Scientist: The target is Arabidopsis thaliana Protection of telomeres protein 1c (POT1C): MAKKRDSPKLIKIKDAIKLINQEVSLIGIVLEQREPKQCRNNDWICTLRIIDDTYPSPGLTVNVYSRTLEQLPQIKNHDDMILFTRIKMQTFDSGKRVNAACSRWVSSFALFEGEDLILHADEDTSAVFVWDGTDAPPASILAK

The starting antibody Fv, with heavy (HC) and light (LC) chains each numbered sequentially, is: VH: QLQLQESGPGLVKPSETLSLTCTVSGDSISSSSYYWGWIRQPPGKGLEWIGEIYHSGSTFYNPSLKSRVTISVDTSKNQFSLKLSSVTAADTAVYYCARETEFNEWSSEYWFDYWGQGTLVTVSS VL: SYVLTQPPSVSVAPGQTARITCGGNNIGYFSVHWYQQPPGQAPVVVVKTTEDRPSGIPERFSGSNSGNTATLTISRVEAGDEAVYYCQVWDSSSDHYVFGGGTKLTVL

Co-folded model of the target and the binder:
Amino acid sequence: MAKKRDSPKLIKIKDAIKLINQEVSLIGIVLEQREPKQCRNNDWICTLRIIDDTYPSPGLTVNVYSRTLEQLPQIKNHDDMILFTRIKMQTFDSGKRVNAACSRWVSSFALFEGEDLILHADEDTSAVFVWDGTDAPPASILAK
Amino acid sequence: QLQLQESGPGLVKPSETLSLTCTVSGDSISSSSYYWGWIRQPPGKGLEWIGEIYHSGSTFYNPSLKSRVTISVDTSKNQFSLKLSSVTAADTAVYYCARETEFNEWSSEYWFDYWGQGTLVTVSS
Amino acid sequence: SYVLTQPPSVSVAPGQTARITCGGNNIGYFSVHWYQQPPGQAPVVVVKTTEDRPSGIPERFSGSNSGNTATLTISRVEAGDEAVYYCQVWDSSSDHYVFGGGTKLTVL
Repeated sequence: MAKKRDSPKLIKIKDAIKLINQEVSLIGIVLEQREPKQCRNNDWICTLRIIDDTYPSPGLTVNVYSRTLEQLPQIKNHDDMILFTRIKMQTFDSGKRVNAACSRWVSSFALFEGEDLILHADEDTSAVFVWDGTDAPPASILAK
Repeated sequence: QLQLQESGPGLVKPSETLSLTCTVSGDSISSSSYYWGWIRQPPGKGLEWIGEIYHSGSTFYNPSLKSRVTISVDTSKNQFSLKLSSVTAADTAVYYCARETEFNEWSSEYWFDYWGQGTLVTVSS
Repeated sequence: SYVLTQPPSVSVAPGQTARITCGGNNIGYFSVHWYQQPPGQAPVVVVKTTEDRPSGIPERFSGSNSGNTATLTISRVEAGDEAVYYCQVWDSSSDHYVFGGGTKLTVL
């Protein structure tokens, strides 16, 4: 495996919302996914609302960008978990609210279905993540 | 601090070329990732996007105008320009230059965040 | 090419809510920007990215889209809101911006 690169450590949403304009990694349960929209340059956006045990309400809004509709997170169940790596905390609504951006160039996400993800073996796959609390998850950077 | 100012002749004869320049102050065209655009508005009518240019010279043009439009940039003067050939009375409008928001690796969303005050160009004999 | 359709005018009483529509096929799949143009002035963006307000824009301005309709909503309308409002999208099929025809808001 290649040498581990510098990446933001996994933190809780309550701490992330204080880190405006900073890159963080976080994991949450997906409560809501809004309809995807097409942007300029044929890029796509969808908007998720996620929670964790430290920030169960109102949740954190995350705007996820991709090159194709099929590359957006495909949320199947209301308890699906998503891991974001290297997302940027931002202000929204004239500075009154906080959201985050998941860039198609520098960010990555991994989607996990239910608690089965925690029980899966040590093998590393693009869709499966085992979190032991000691390492940041693998990052994936879309072409720049 | 940023200012965009349109300049050029206010009267153009039919069949001739309309030529306008936008002077940018408070920002640098050559060292930024903004697109610089032209939008027009015939009197009493709506906005029509003409096109835009990046400092490298790369352009996008409205397909309905593309055969008659040239947008260019002069980074040494911090200006960009519009030429519209073979004009008719239908080209009479207020012409605005505008800045489109900067490329941002955290977003794929763009809009025009700064506009000039506009200049009326009348096409008449 | 892609077409955005707006009603030519909307009239509301002061303090009421104005809803300005922008129709387009599958506009719910587009990021929509809204510009306010007061009489004799250049346009100013009031809602970007469908629902986000730039700094300095009052929270009574909001936007949404679904299906074939995008809507700019102005609650507690004031006389100073009288302007023409334009919706805008990027048409990715031919790589150009499209504006709606504009809606004149009159406050009675």

Colleague: All structures and binding effects here are computed estimates that await experimental confirmation.

Scientist: If we introduce HC W106D, HC E109W and LC P54H, should we expect improvement? HC Trp106 rests against target residues including Ile87, Lys88, Ala101 and Val106. HC Glu109 touches target Cys39, and the LC Pro54 backbone hydrogen-bonds to target Ser94.

Colleague: No, expect a decline. No reliable pose emerges. Replacing a broadly packed ring with a small acid is plausibly costly, but the substitutions aren't separated.

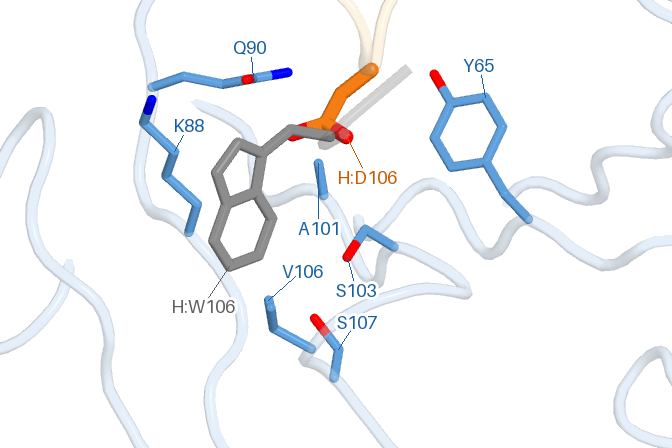
HC W106D near target Lys88, Ala101 and Val106, with the old side chain gray, the new one orange and target residues blue. These views use one predicted model apiece and draw its polar contacts as dashes; a bond that most other predictions lack is treated as absent in the text.

Scientist: How does HC W106V with LC T50E compare with the start? Besides that same tryptophan, this replaces a threonine touching target Lys37.

Colleague: It is predicted to bind more weakly, and its placement is uncertain. Valine may be too small to replace the ring, though the glutamate could contribute. The start remains the parent sequence.

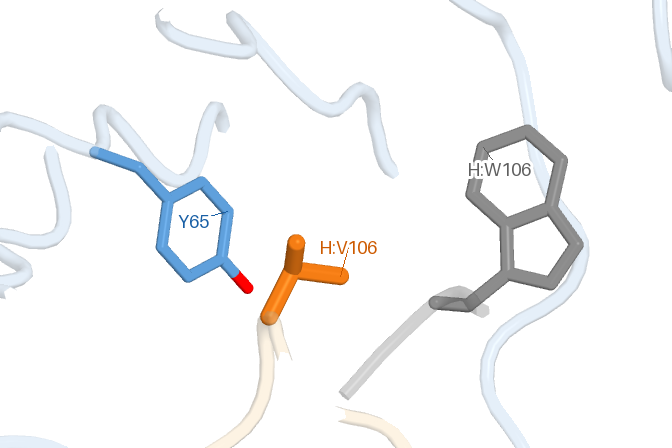
HC W106V near target Tyr65, with the old binder overlaid on the new pose.

Scientist: Are LC F30K, K48Y and T50S likely to harm binding? Phe30 grazes target Lys37 and Gln38, framework Lys48 has no steady partner, and Thr50 meets target Lys37.

Colleague: No, they are predicted to help, and this becomes the parent sequence. LC Tyr48 lies against target Phe92, while positions 30 and 50 keep similar contacts. Aromatic packing may outweigh the lost salt bridge between LC Glu59 and target Lys96, but the credit belongs to the group.

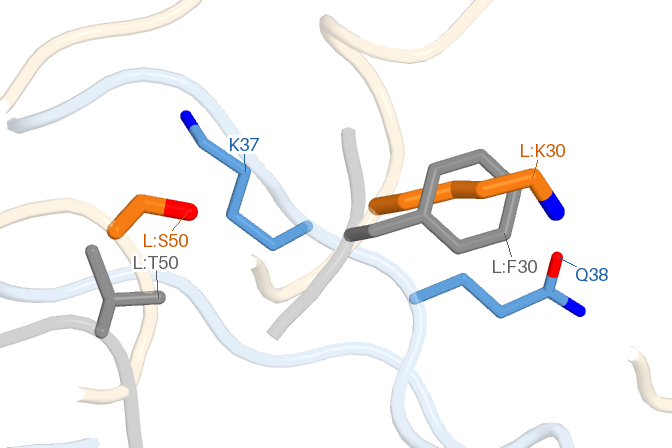
LC F30K and T50S beside target Lys37 and Gln38.

Scientist: Should we expect improvement from reverting with LC K30F and Y48K while adding LC D52S? Lys30 brushes target Lys37 and Gln38. Tyr48 and Asp52 both contact target Phe92, and Asp52 pairs with target Arg34.

Colleague: No, expect a large decline. There is no dependable pose, but removing both an aromatic contact and a charge pair could explain it.

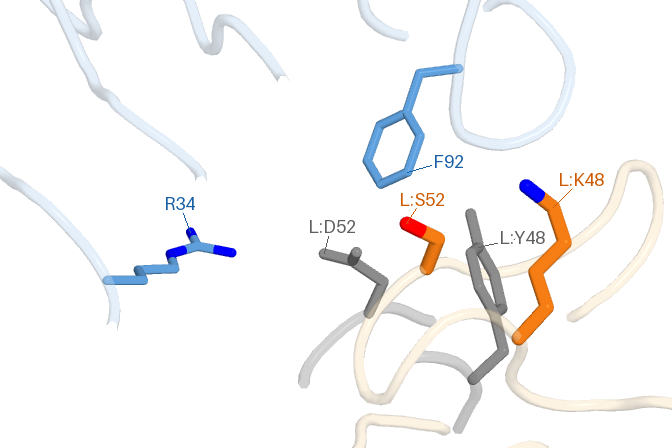
LC D52S and Y48K with target Arg34 and Phe92.

Scientist: How do LC K30F and Y48K fare alongside HC E109R? That glutamate has no steady contact in the parent sequence.

Colleague: Predicted binding is far weaker, with the arrangement unresolved. Extra positive charge may suit this lysine- and arginine-rich site poorly, though the reversions could be responsible.

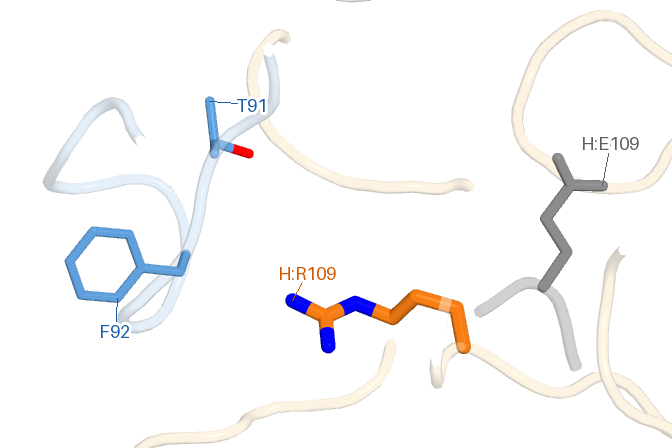
HC E109R near target Thr91 and Phe92, with the old binder overlaid on the new pose.

Scientist: Is LC Y97H, again with LC K30F and Y48K, likely to be harmful? Tyr97, in CDR-L3, leans on target Arg40 and hydrogen-bonds to it.

Colleague: Yes, it is predicted to be very harmful. The shorter histidine might not reach Arg40, but no trustworthy pose confirms that, and the reversions again cloud the cause.

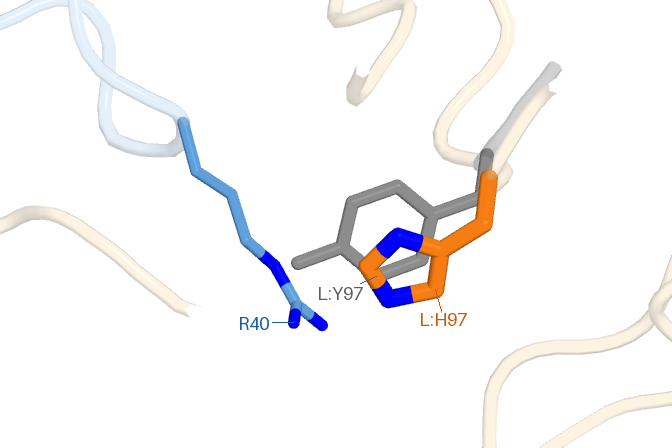
LC Y97H beside target Arg40.

Scientist: Would LC R53F alone improve things? This CDR-L2 arginine sits near the like charge of target Arg97.

Colleague: No, expect no meaningful change. Phenylalanine only skims target Asp93, and LC Tyr48 loses target Phe92, perhaps offsetting any relief from repulsion. The parent sequence stays.

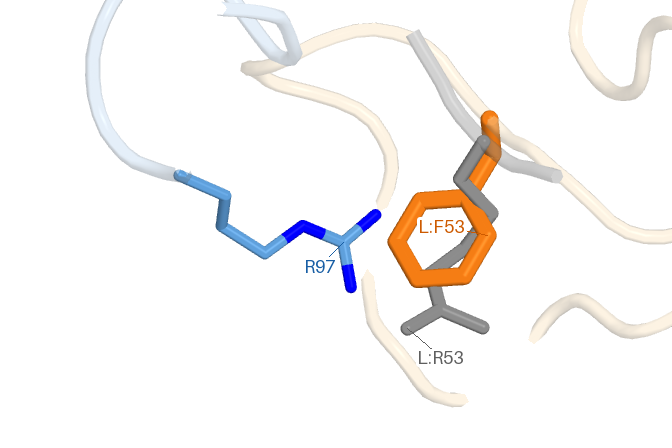
LC R53F near target Arg97.

Scientist: Describe binding when LC Y29E joins LC K30F and Y48K. Tyr29, in CDR-L1, rests on target Trp44 and shares a backbone hydrogen bond with target Gln38.

Colleague: It is modelled as far weaker, without a settled pose. Glutamate probably replaces aromatic packing poorly. Still, every step carrying both reversions falls sharply, which suggests a shared cause.

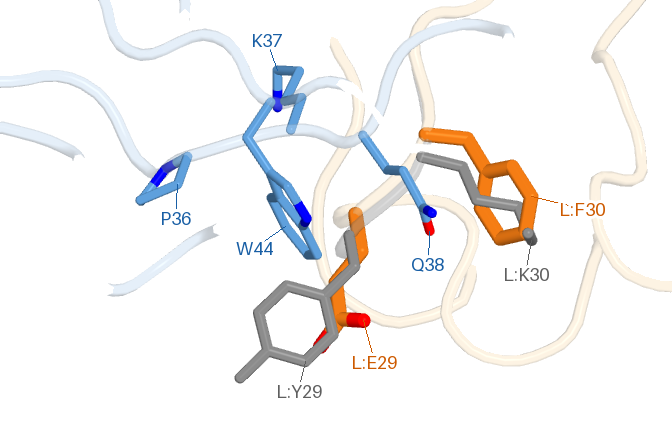
LC Y29E and K30F with target Pro36, Lys37, Gln38 and Trp44.

Scientist: Is HC E102T likely to hurt? This CDR-H3 glutamate makes no lasting target contact.

Colleague: No, a large benefit is predicted, and it enters the parent sequence. Threonine has no steady contact either, but the pose shifts. HC Phe103 now meets target Phe92, HC Asn104 meets target Gln90, and HC Glu105 forms a salt bridge with target Lys88, while some other packing is lost. The effect seems indirect, perhaps through how the loop settles.

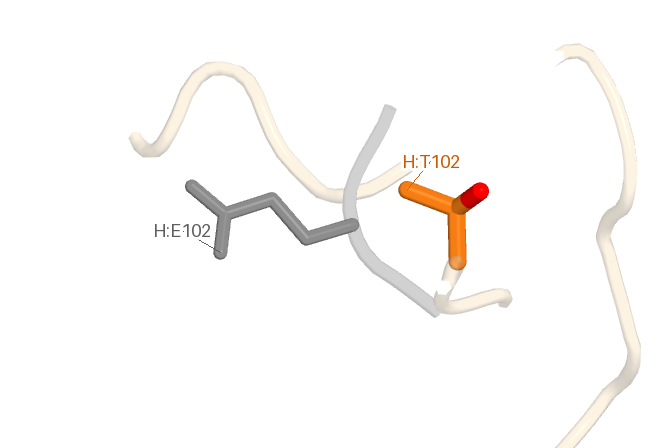
HC E102T, with the old binder overlaid on the new pose and no target residue close enough to draw.

Scientist: Should HC S108T with LC T49W improve the binder? HC Ser108 hydrogen-bonds to target Asn41 and the Arg40 backbone, while LC Thr49 lacks a regular partner.

Colleague: No, expect about the same, so neither is kept. LC Trp49 reaches target Ile45, and its backbone bonds to target Arg34. HC Thr108 touches Asn41 without serine's hydrogen bonds, and salt bridges to target Arg34 and Arg40 are lost. Gains and losses may cancel.

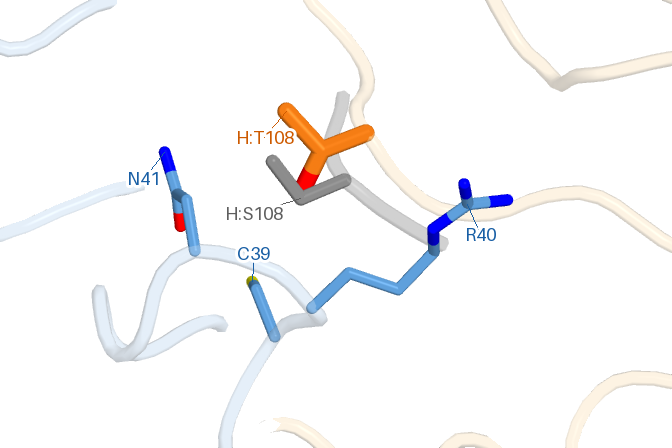
HC S108T beside target Cys39, Arg40 and Asn41.

Scientist: How does HC Y110E with LC E51Q compare? HC Tyr110 lies against target Arg40. LC Glu51 salt-bridges to target Arg34, though it is also near target Glu32.

Colleague: It is expected to bind more weakly than the parent sequence. HC Glu110 gains a salt bridge to Arg40, but LC Gln51 keeps only packing with Arg34, and CDR-H3 loses its recently gained contacts with target Lys88, Gln90 and Phe92. The new charge pair apparently cannot compensate.

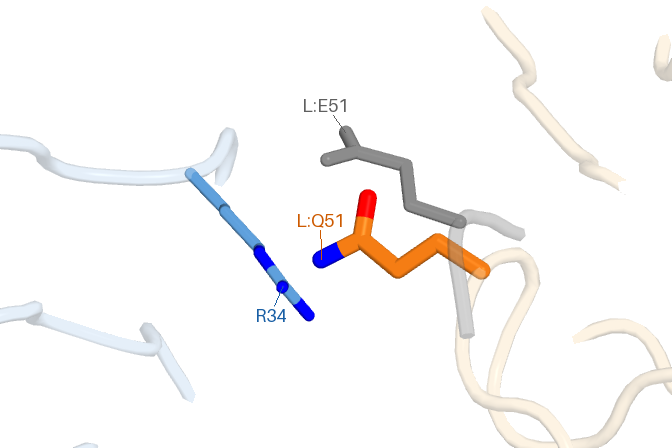
LC E51Q beside target Arg34.

Scientist: Are HC F60H and LC T49Y likely to be harmful? HC Phe60 only brushes target Arg40, and LC Thr49, in CDR-L2, still has no steady contact.

Colleague: No, they are predicted to help greatly, and both carry forward. HC His60 remains peripheral. LC Tyr49 nestles against target Arg34, Lys37 and Ile45, hydrogen-bonding to Thr47 and, through its backbone, to Arg34. A ring with a polar tip seems well suited to this mixed surface, although its effect isn't isolated.

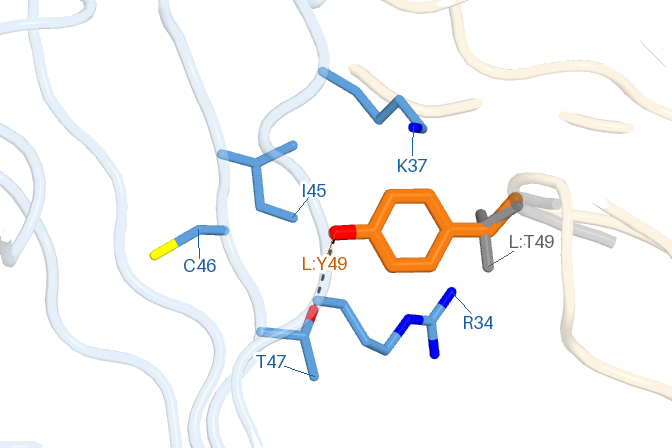
LC T49Y among target Arg34, Lys37, Ile45 and Thr47.

Scientist: If we introduce LC S55K and W90Y, should binding improve? Ser55 hydrogen-bonds to target Lys96, and Trp90 presses against target Arg40.

Colleague: No, expect a decline. LC Lys55 touches Lys96, putting like charges together. LC Tyr90 still contacts Arg40, but HC Glu100 loses its salt bridge there. Either change could be costly.

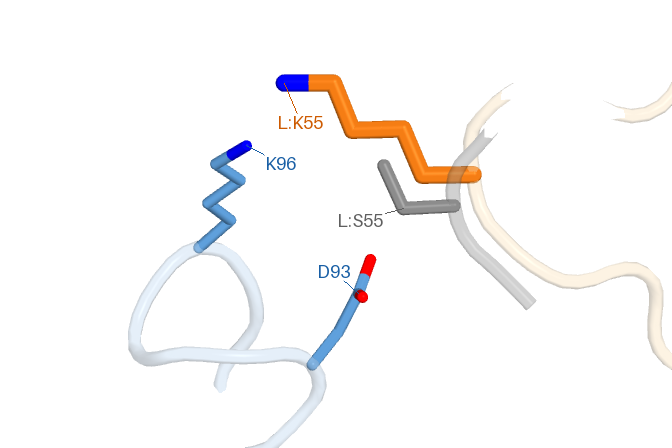
LC S55K near target Asp93 and Lys96.

Scientist: How does a variant with HC Y110W, LC Y48F and LC S50W bind? The old residues respectively contact target Arg40, contact target Phe92 and graze target Lys37.

Colleague: Far more weakly than the parent sequence, by prediction. HC Trp110 retains Arg40, and LC Trp50 meets target Glu35 and Lys37. However, LC Phe48 scarcely reaches Phe92, and HC Asn104 and Ser107 lose target Tyr65. The added bulk may unsettle the fit.

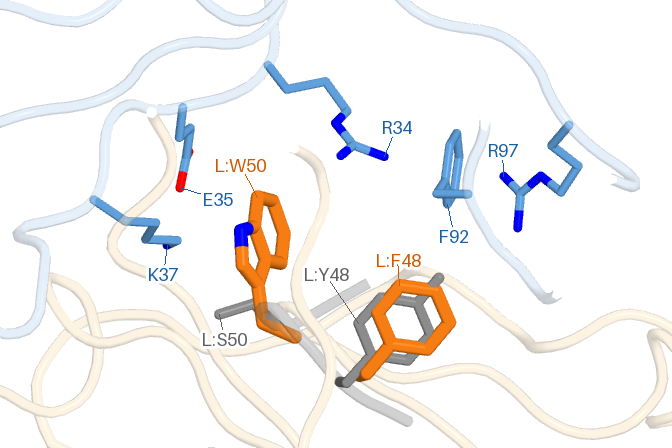
LC S50W and Y48F with target Glu35, Lys37, Phe92 and Arg97.

Scientist: Which design comes out best overall?

Colleague: The one carrying HC F60H and E102T with LC F30K, K48Y, T49Y and T50S. Its interface is confidently modelled, and it is predicted to bind far better than the start: VH: QLQLQESGPGLVKPSETLSLTCTVSGDSISSSSYYWGWIRQPPGKGLEWIGEIYHSGSTHYNPSLKSRVTISVDTSKNQFSLKLSSVTAADTAVYYCARETTFNEWSSEYWFDYWGQGTLVTVSS VL: SYVLTQPPSVSVAPGQTARITCGGNNIGYKSVHWYQQPPGQAPVVVVYYSEDRPSGIPERFSGSNSGNTATLTISRVEAGDEAVYYCQVWDSSSDHYVFGGGTKLTVL

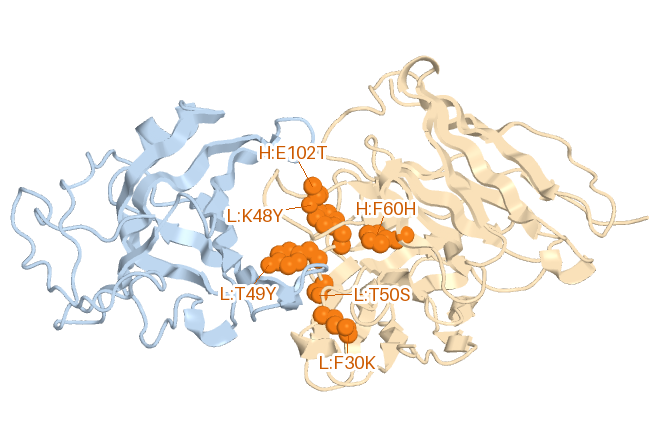
The final complex, with the target pale blue, the binder pale orange and side chains that differ from the start as orange spheres.

Scientist: What does this target want from a binder?

Colleague: The predictions favor acids and aromatic rings around its arginines. Target Arg40 pairs with HC Glu52 and Glu100 and is flanked by HC Tyr110, LC Trp90 and LC Tyr97. Target Arg34 takes LC Glu51 and Asp52, with LC Tyr49 alongside.

They also favor tyrosines at LC 48 and 29, against target Phe92 and Trp44 respectively, and tryptophan at HC 106, across the patch around target Ala101. Elsewhere in CDR-H3, they prefer threonine to glutamate at 102, with Glu105 reaching target Lys88 and the small polar Asn104 and Ser108 bonding to target Tyr65 and Asn41.

They argue against shrinking HC Trp106, reverting LC 30 and 48 together, neutralizing the acids at target Arg34, placing lysine beside target Lys96, or crowding the interface with tryptophans at HC 110 and LC 50. Those cautions come from combined substitutions, so each is an inference.